# Antibody variants against a ribosomal protein acetyltransferase

The target was the [ribosomal protein bS18]-alanine N-acetyltransferase from Ilyobacter: MQIIQGMDTDNIEELYQLEKKYFPGNYYSRDSLFKMLENSRYYFWGVWKKERLIGYVILLDSIDIFEIIKIAVNTSCRNQGIGEKMLRTILQNVEKNIHLEVRESNLAAIKLYEKMGFKNLFKRKDYYGDTGEDALVMALSKQ

The starting design was an antibody Fv: VH: QVQLVQSGAEVKKPGSSVKVSCKVSGGSFNDYSVNWVRQAPGQGLEWMGRIVIMFDKTNYAQKFQGRVTITADESTSTAYMELSSLRSEDTAVYYCARKGPYRLEMIWGQGTMVTVSS VL: DIQMTQSPSSLSASVGDRVTITCQASQDVRRFFNWYQHKPGKAPNLLISDASLLNTGVPSRFSGSGSGTHFTFTISSLQPEDIATYYCQHYFPAYPSTFGQGTKLEIK

Modelled complex:
Amino acid sequence: MQIIQGMDTDNIEELYQLEKKYFPGNYYSRDSLFKMLENSRYYFWGVWKKERLIGYVILLDSIDIFEIIKIAVNTSCRNQGIGEKMLRTILQNVEKNIHLEVRESNLAAIKLYEKMGFKNLFKRKDYYGDTGEDALVMALSKQ
Amino acid sequence: QVQLVQSGAEVKKPGSSVKVSCKVSGGSFNDYSVNWVRQAPGQGLEWMGRIVIMFDKTNYAQKFQGRVTITADESTSTAYMELSSLRSEDTAVYYCARKGPYRLEMIWGQGTMVTVSS
Amino acid sequence: DIQMTQSPSSLSASVGDRVTITCQASQDVRRFFNWYQHKPGKAPNLLISDASLLNTGVPSRFSGSGSGTHFTFTISSLQPEDIATYYCQHYFPAYPSTFGQGTKLEIK
């Protein structure tokens, strides 16, 4: 049974461990997560299975839009629709257009975003510092 | 099971200070904030402040800013709330509280009665 | 600080009645919002987290809804053991938490 709820600074250690696991070359430190969680423009949602955090989303309120900064699902829980469930919950709880950037090679994530109604806008060349890979910018209109 | 055990009741004079302790046992100390809430006789609940122990970071309600100090001692797994310049209106039961191991669970201390009498 | 205004301040109802309590925040707190039950001589009891999530062991007759600035707490069929004072609370990130003034619920 999955539970989706907001996160706060009491969730930093679990969140940090997932950050390191899923973004080994590009994870936030505990201090960075603390500063983000203390900033009212950041929204953190987690997905728990029993007592274990198995996925999360970091959303930034950029005034005119929301930006998905990070989204992760535990690999042992992939193909259970958890990513889709998280996105649906976010979409029901936000009232602005949503933008995201995704590695062009991440075909699974792109397929999920398209299924949720995100559309391709443009690319950012050489966006990811670790690989030099392009980012695909996608957006969902709430209108 | 996580338990929060508070120090005993105190009687104080106006203008003095009180320091209430809250010992956490049966679980992680550093990973959770400790909140302090009070209730004066016949009044509602008042959130006083919290400490995010991992970062030694405090937040205080504006009403108590300048009079309240919340600290934590990792070596004894004990949080403290000190309220200075006591007034009769500070007569209340003081509680510490934090999240339990279940994400939808709150664990409260037993409460500490502080009486401020002239 | 974010002000929480609770309505009504007191309420008297019969067993089996539907009871509704509202709470308004002075600014948007999204879903960082709780409901507590407090009975004399006991610690406060968290009933509802994140505006609508029932806490562990809370009967299904209790519910909450809302987001932003307007929140509602409902008891669908009042029971004798529900005599208590009920409090809303926000815990919006980076702001000091605050409680509403409370609603004292009594049974006729």

Residues are numbered sequentially along each chain, rather than by an antibody scheme, and those given without a chain belong to the target. All structures and binding effects here are computed estimates, and none was measured.

The site included the N-terminal strand around Gln5, the acidic loop holding Asp8 and Asp10, the helix bearing Phe34 and Glu38, and the aromatic residues Tyr43, Trp45 and Trp48. Initially, the heavy chain covered the acidic loop and Phe34, the light chain reached Ser40 and Tyr43, and both touched Gln5. Each variant was built on and compared with the best design so far, called the template.

## Heavy-chain R103L, light-chain R31V and L53I

With heavy-chain R103L and light-chain R31V and L53I, predicted affinity was much lower, and no reliable pose emerged. Heavy-chain Arg103 had hydrogen-bonded to Gln5 and lain against Trp48, and leucine cannot supply that bond. The light-chain changes also disturbed contacts, at Asn93 and Gln5 respectively, so the cause was not isolated.

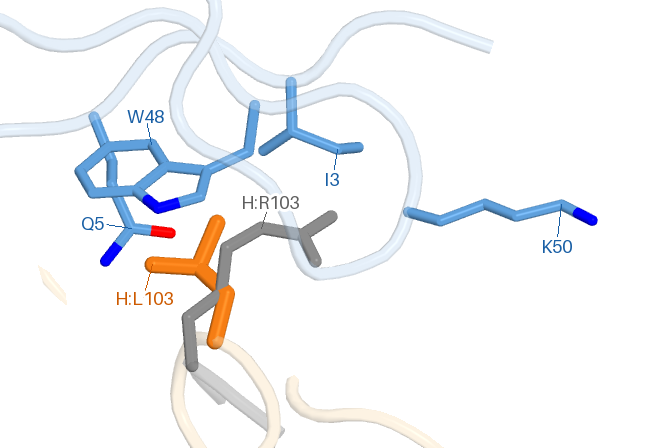
Heavy-chain R103L near Gln5 and Trp48, overlaid on the template's pose, with the old side chain gray, the new one orange and target residues blue. Here and below, any dashes link polar atoms that lie close in one sampled model; some don't hold up in repeat predictions, and the text doesn't count them.

## Heavy-chain Y32D and R103I

Heavy-chain Y32D and R103I sent computed binding sharply down, leaving the placement uncertain. Heavy-chain Tyr32 had rested on Asp10, where an aspartate would probably be repelled. Isoleucine, like leucine, offered Gln5 no hydrogen bond.

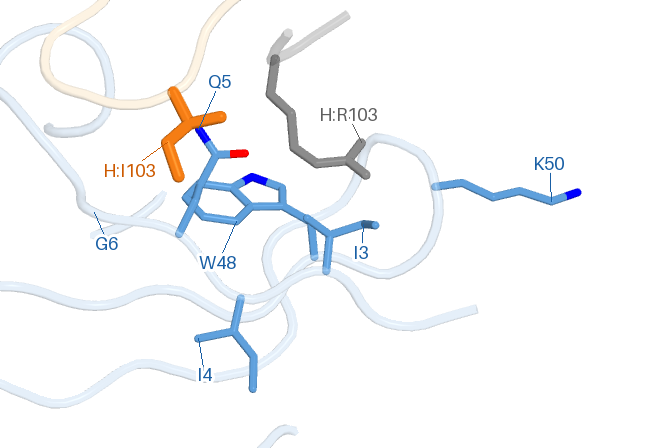
Heavy-chain R103I near Gln5 and Trp48, overlaid on the template's pose.

## Light-chain R31L and Y95W

Light-chain R31L and Y95W were predicted to boost binding, and this variant became the template. In CDR-L1, the arginine had touched Asn93, whereas the leucine settled against Trp45, plausibly a good nonpolar match. Neither residue at light-chain position 95 made steady target contact, though an indirect effect remained possible.

Elsewhere, light-chain Asp50 moved its hydrogen bond from the Gly6 backbone to Gln5, and heavy-chain Asp31 came against Glu13.

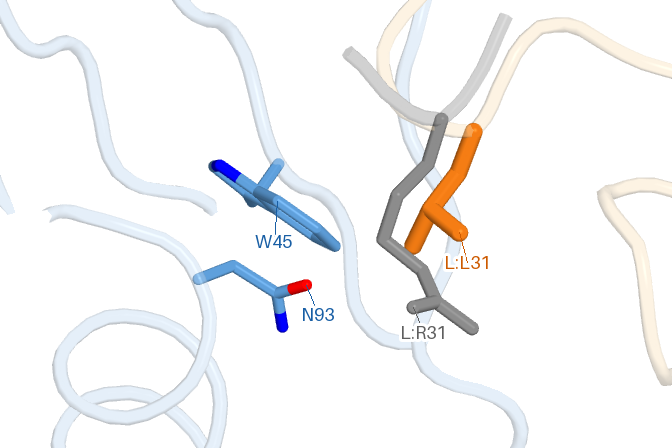
Light-chain R31L with Trp45 and Asn93.

## Heavy-chain S33A, light-chain L31R and F32G

Combining heavy-chain S33A with light-chain L31R and F32G greatly reduced predicted binding, and the model found no dependable pose. Alanine lacked the hydroxyl with which heavy-chain Ser33 had bonded to Asp10. The light chain also gave up the leucine on Trp45 and the phenylalanine on Met7, so both polar and nonpolar losses may have contributed.

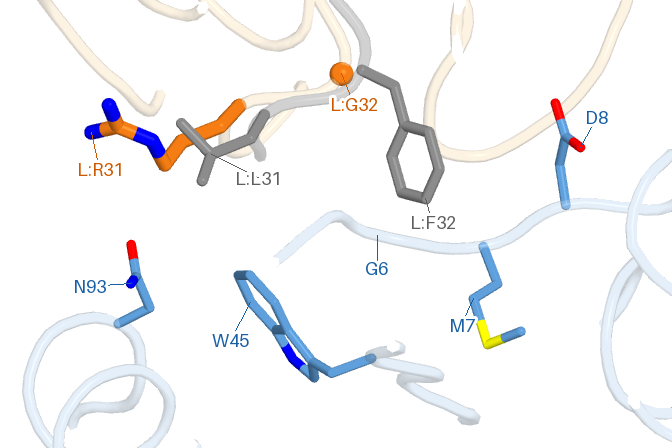
Light-chain L31R and F32G near Met7, Trp45 and Asn93, overlaid on the template's pose.

## Heavy-chain D31E, N59D and Y102V

The heavy-chain D31E, N59D and Y102V variant scored far below the template, without a settled pose. Heavy-chain Asp31 already lay near the like-charged Glu13, while heavy-chain Asn59 grazed Glu38. Lengthening one acid and adding another may have increased repulsion. The valine also replaced a ring that had rested on Glu51.

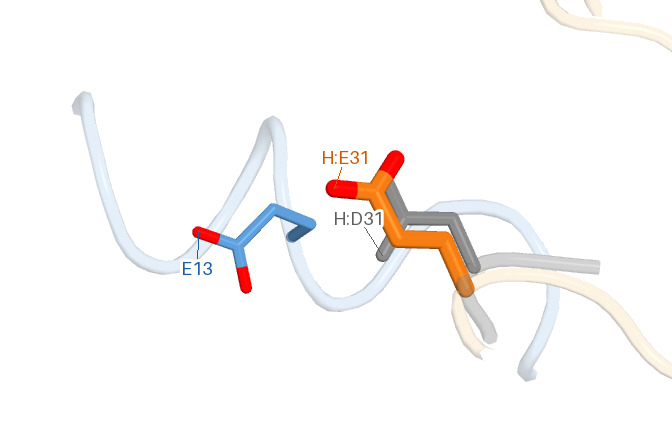
Heavy-chain D31E near Glu13, overlaid on the template's pose.

## Heavy-chain R103V, light-chain S49H

Computed binding fell steeply with heavy-chain R103V and light-chain S49H, and the complex was poorly defined. The CDR-H3 arginine had bonded to Gln5 and touched Trp48 and Glu51, whereas the framework serine had no lasting target contact. Leucine, isoleucine and valine had now all accompanied large losses here, suggesting a need for arginine's reach and polar tip, although none was tested alone.

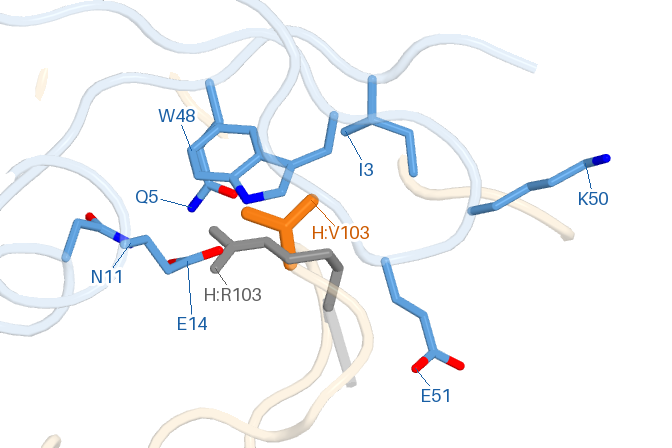
Heavy-chain R103V with Gln5, Trp48 and Glu51.

## Heavy-chain S33A, K99R and P101G

For heavy-chain S33A, K99R and P101G, predicted affinity was far lower and the pose unresolved. Heavy-chain Lys99 had formed salt bridges with Asp8 and Asp10. Arginine kept the charge, but its broader tip may have fitted poorly. The serine hydroxyl was also lost, and replacing a proline that only brushed Glu51 may have loosened CDR-H3.

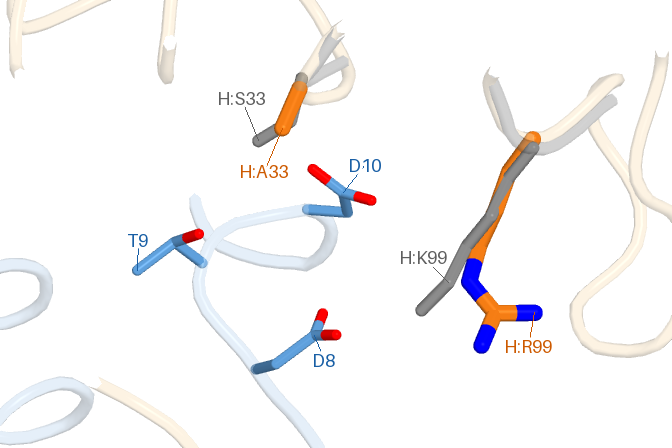
Heavy-chain K99R and S33A near Asp8, Thr9 and Asp10, overlaid on the template's pose.

## Heavy-chain K99H, light-chain F32S

Heavy-chain K99H with light-chain F32S was predicted to diminish binding severely, and no convincing pose remained. Histidine is shorter than lysine and mostly uncharged, making it an unlikely partner for both Asp8 and Asp10. The serine removed the ring that had met Met7.

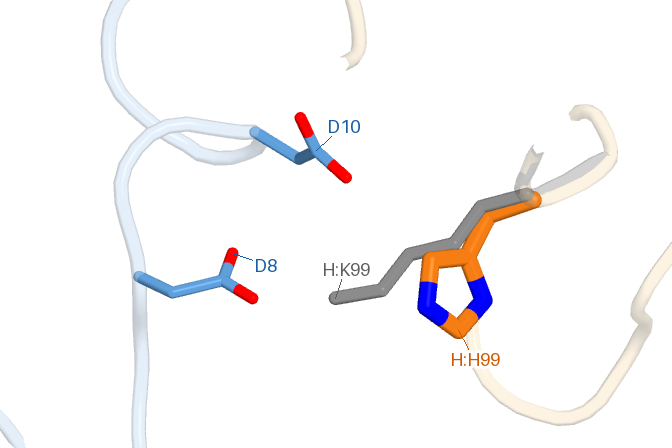
Heavy-chain K99H near Asp8 and Asp10, overlaid on the template's pose.

## Heavy-chain Y102S, light-chain Y91D and A94R

Heavy-chain Y102S plus light-chain Y91D and A94R scored well below the template and could not be placed reliably. In CDR-L3, Y91D put a negative charge near Asp8, and A94R put a long side chain where alanine had fitted against Glu38. Repulsion or crowding could have mattered, as could losing the heavy-chain tyrosine's contact with Glu51.

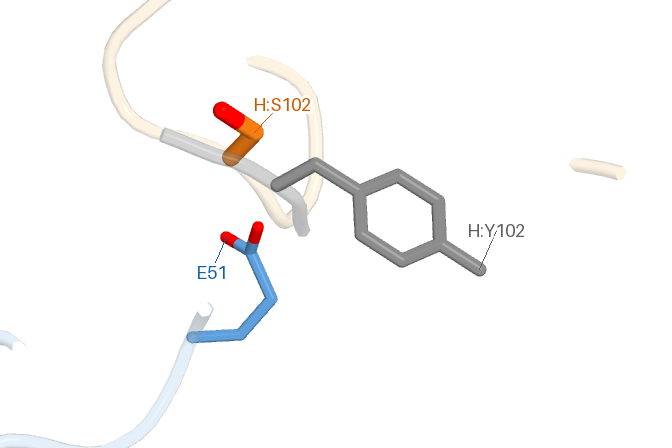
Heavy-chain Y102S near Glu51, overlaid on the template's pose.

## Light-chain D50T and P93G

After light-chain D50T and P93G, computed binding went down markedly. The aspartate had hydrogen-bonded to Gln5, but threonine only skimmed Ile4 and Gln5. The proline's faint contacts with Asp8, Leu37 and Glu38 shrank to Leu37 alone. The missing bond and a more flexible CDR-L3 were both plausible causes.

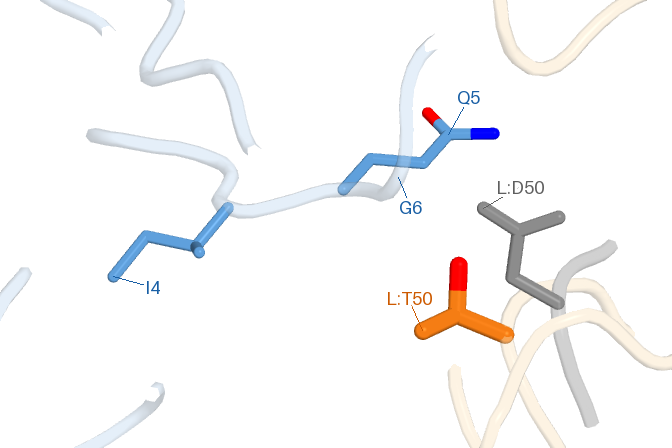
Light-chain D50T with Ile4, Gln5 and Gly6.

## Heavy-chain K99R, light-chain L31R and F92Y

Heavy-chain K99R with light-chain L31R and F92Y gave much lower predicted affinity and no trustworthy pose. Arginine again replaced the lysine at Asp8 and Asp10, hinting that charge alone was insufficient. However, the light chain also lost its leucine on Trp45 and added a hydroxyl to the ring against Ser40.

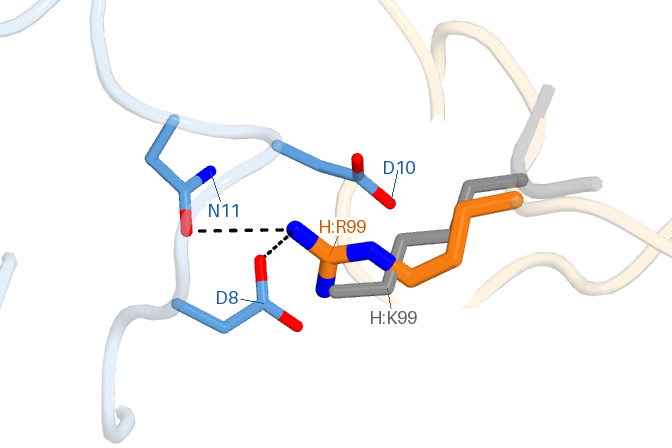
Heavy-chain K99R with Asp8, Asp10 and Asn11.

## Heavy-chain F55V, K57Y and Y102S

Predicted binding was improved by heavy-chain F55V, K57Y and Y102S, which were carried into a new template. In CDR-H2, the tyrosine kept the lysine's contact with Phe34 and added packing and a hydrogen bond at Glu38, a likely benefit of its ring and hydroxyl. The valine retained only Phe34 from the phenylalanine's contacts, giving up the target's Ile12, Arg30 and Asp31. The serine hardly reached Glu51, and heavy-chain Arg103 lost its backbone bond to that residue.

Meanwhile, heavy-chain Arg50 gained a hydrogen bond to Thr9 and a salt bridge with Glu38, and light-chain Tyr91 closed on Asp8. These gains may have outweighed the losses, but no single change could be credited.

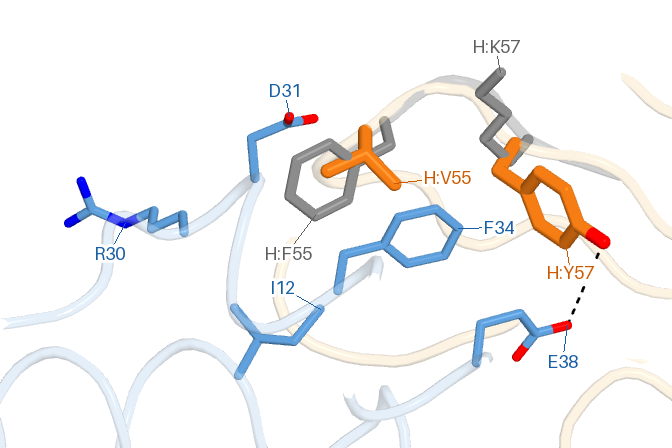
Heavy-chain F55V and K57Y with the target's Ile12, Arg30, Asp31, Phe34 and Glu38.

## Light-chain D50E, L53I and P93N

Light-chain D50E, L53I and P93N left predicted binding essentially unchanged, and the template was kept. Glutamate preserved the Gln5 hydrogen bond and added one to the Gly6 backbone, while isoleucine touched Gln5 as leucine had. Asparagine traded the proline's Ser40 contact for hydrogen bonds to Thr9, and light-chain Tyr91 no longer packed against Asp8. The extra bonds brought no net gain, perhaps because burying polar groups carries its own cost.

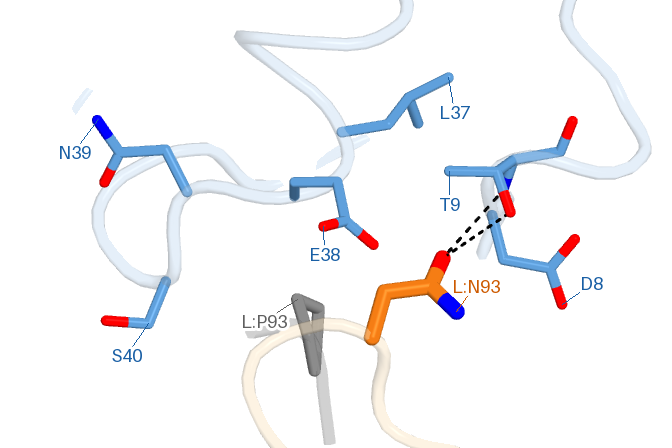
Light-chain P93N with Thr9, Glu38 and Ser40.

## Heavy-chain D31N, light-chain R30W

Heavy-chain D31N and light-chain R30W together scored far below the template. The asparagine still touched Glu13, now without a like charge. The tryptophan lay against Tyr43 and Trp45, but lacked the arginine's hydrogen bond to the Ser40 backbone and its salt bridge with Asp61. Added aromatic contact apparently did not make up for those polar links.

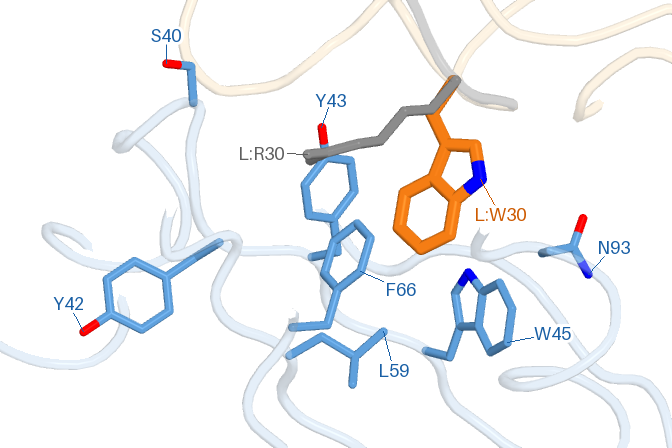
Light-chain R30W with Ser40, Tyr43 and Trp45.

## Heavy-chain M54Y and Y57R, light-chain A94R

With heavy-chain M54Y and Y57R and light-chain A94R, computed binding dropped substantially. The flexible methionine had spanned the target's Ile12, Glu13 and Arg30, whereas tyrosine reached only Glu13. Heavy-chain Arg57 kept Phe34 but lost Glu38, and light-chain Arg94 only grazed Glu38, so neither new charge found a salt bridge. Heavy-chain Arg50 also lost its Thr9 bond, adding to a probable weakening along CDR-H2.

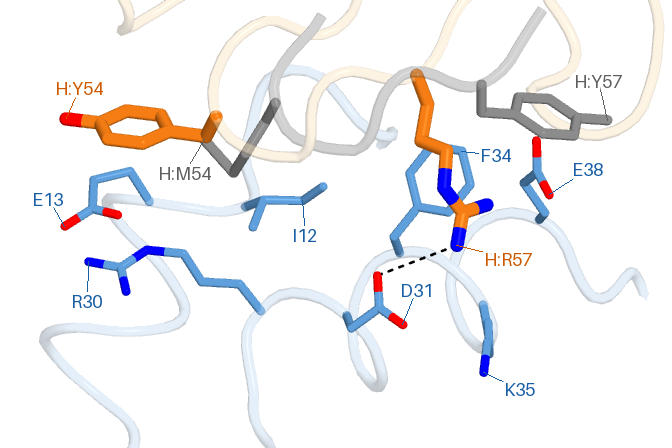
Heavy-chain M54Y and Y57R with the target's Ile12, Glu13, Arg30, Phe34 and Glu38.

## Heavy-chain V55R and K99Y

Heavy-chain V55R and K99Y were predicted to diminish binding greatly, leaving no credible pose. Arginine brought a charge to the valine's nonpolar contact with Phe34, and tyrosine could not form the lysine's salt bridges with Asp8 and Asp10.

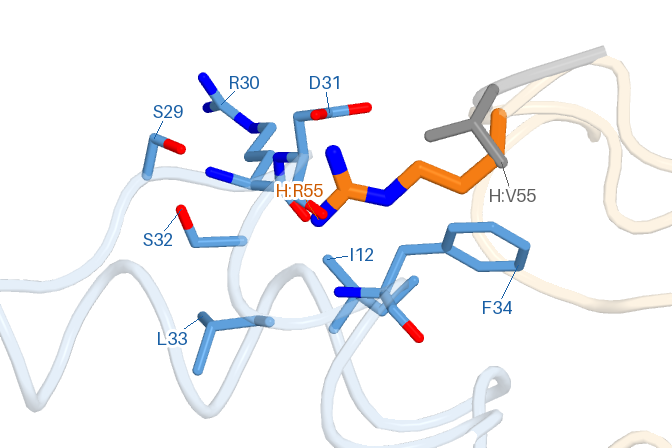
Heavy-chain V55R near the target's Ile12, Arg30 and Phe34, overlaid on the template's pose.

## Heavy-chain S33W and V52F, light-chain L53Y

For heavy-chain S33W and V52F with light-chain L53Y, predicted affinity was much lower and the docking ambiguous. Large rings replaced the serine bonded to Asp10, the valine against Thr9 and Phe34, and the leucine on Gln5. Crowding and the missing serine hydroxyl were likely explanations.

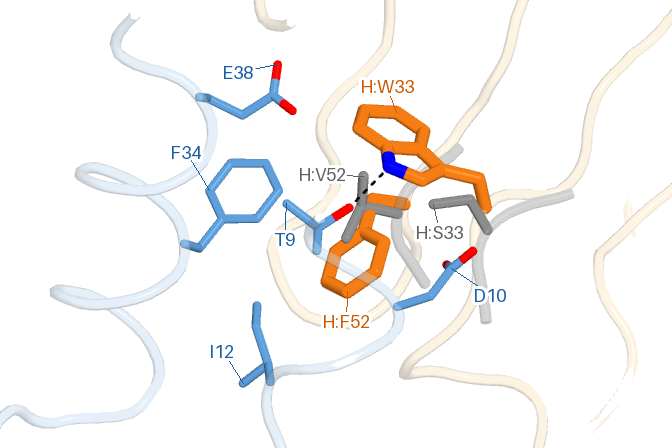
Heavy-chain S33W and V52F with Thr9, Asp10 and Phe34.

## What the predictions favor

The best design carried heavy-chain F55V, K57Y and Y102S and light-chain R31L and Y95W. Its predicted binding was far above that of the start, with a confidently modelled interface.

Its sequence was: VH: QVQLVQSGAEVKKPGSSVKVSCKVSGGSFNDYSVNWVRQAPGQGLEWMGRIVIMVDYTNYAQKFQGRVTITADESTSTAYMELSSLRSEDTAVYYCARKGPSRLEMIWGQGTMVTVSS VL: DIQMTQSPSSLSASVGDRVTITCQASQDVRLFFNWYQHKPGKAPNLLISDASLLNTGVPSRFSGSGSGTHFTFTISSLQPEDIATYYCQHYFPAWPSTFGQGTKLEIK

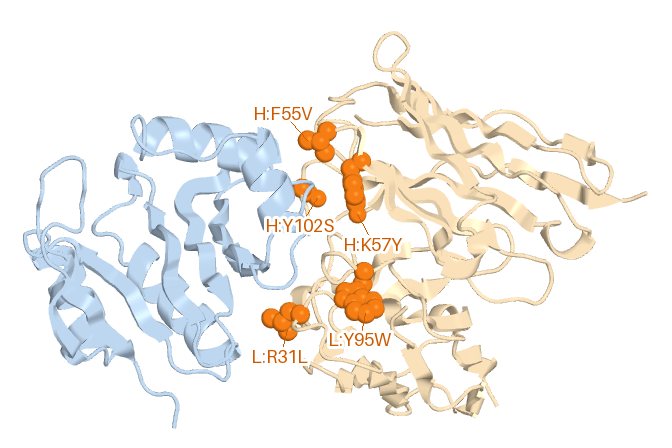
The final complex, with the target pale blue, the binder pale orange and side chains differing from the start as orange spheres.

Because changes came in groups, the preferences at individual positions remain inferences. At the acidic loop, the predictions favored heavy-chain Lys99 for Asp8 and Asp10, beside the small hydroxyl of heavy-chain Ser33. At Gln5 they favored hydrogen-bonding partners: heavy-chain Arg103 and an aspartate or glutamate at light-chain position 50. Glu38 was served by heavy-chain Arg50 and Tyr57, and Ser40 and Asp61 by light-chain Arg30.

Nonpolar contact complemented these links, with heavy-chain Val52, Val55 and Tyr57 around Phe34, heavy-chain Met54 against Ile12, and light-chain Leu31 on Trp45. The predictions disfavored replacing the polar anchors with hydrophobic side chains, adding acids near Asp8, Asp10 or Glu38, and putting large rings at heavy-chain positions 33 and 52. Positive charge appeared useful only where it could reach a partner, and even arginine in place of heavy-chain Lys99 occurred only in variants with much lower predicted affinity.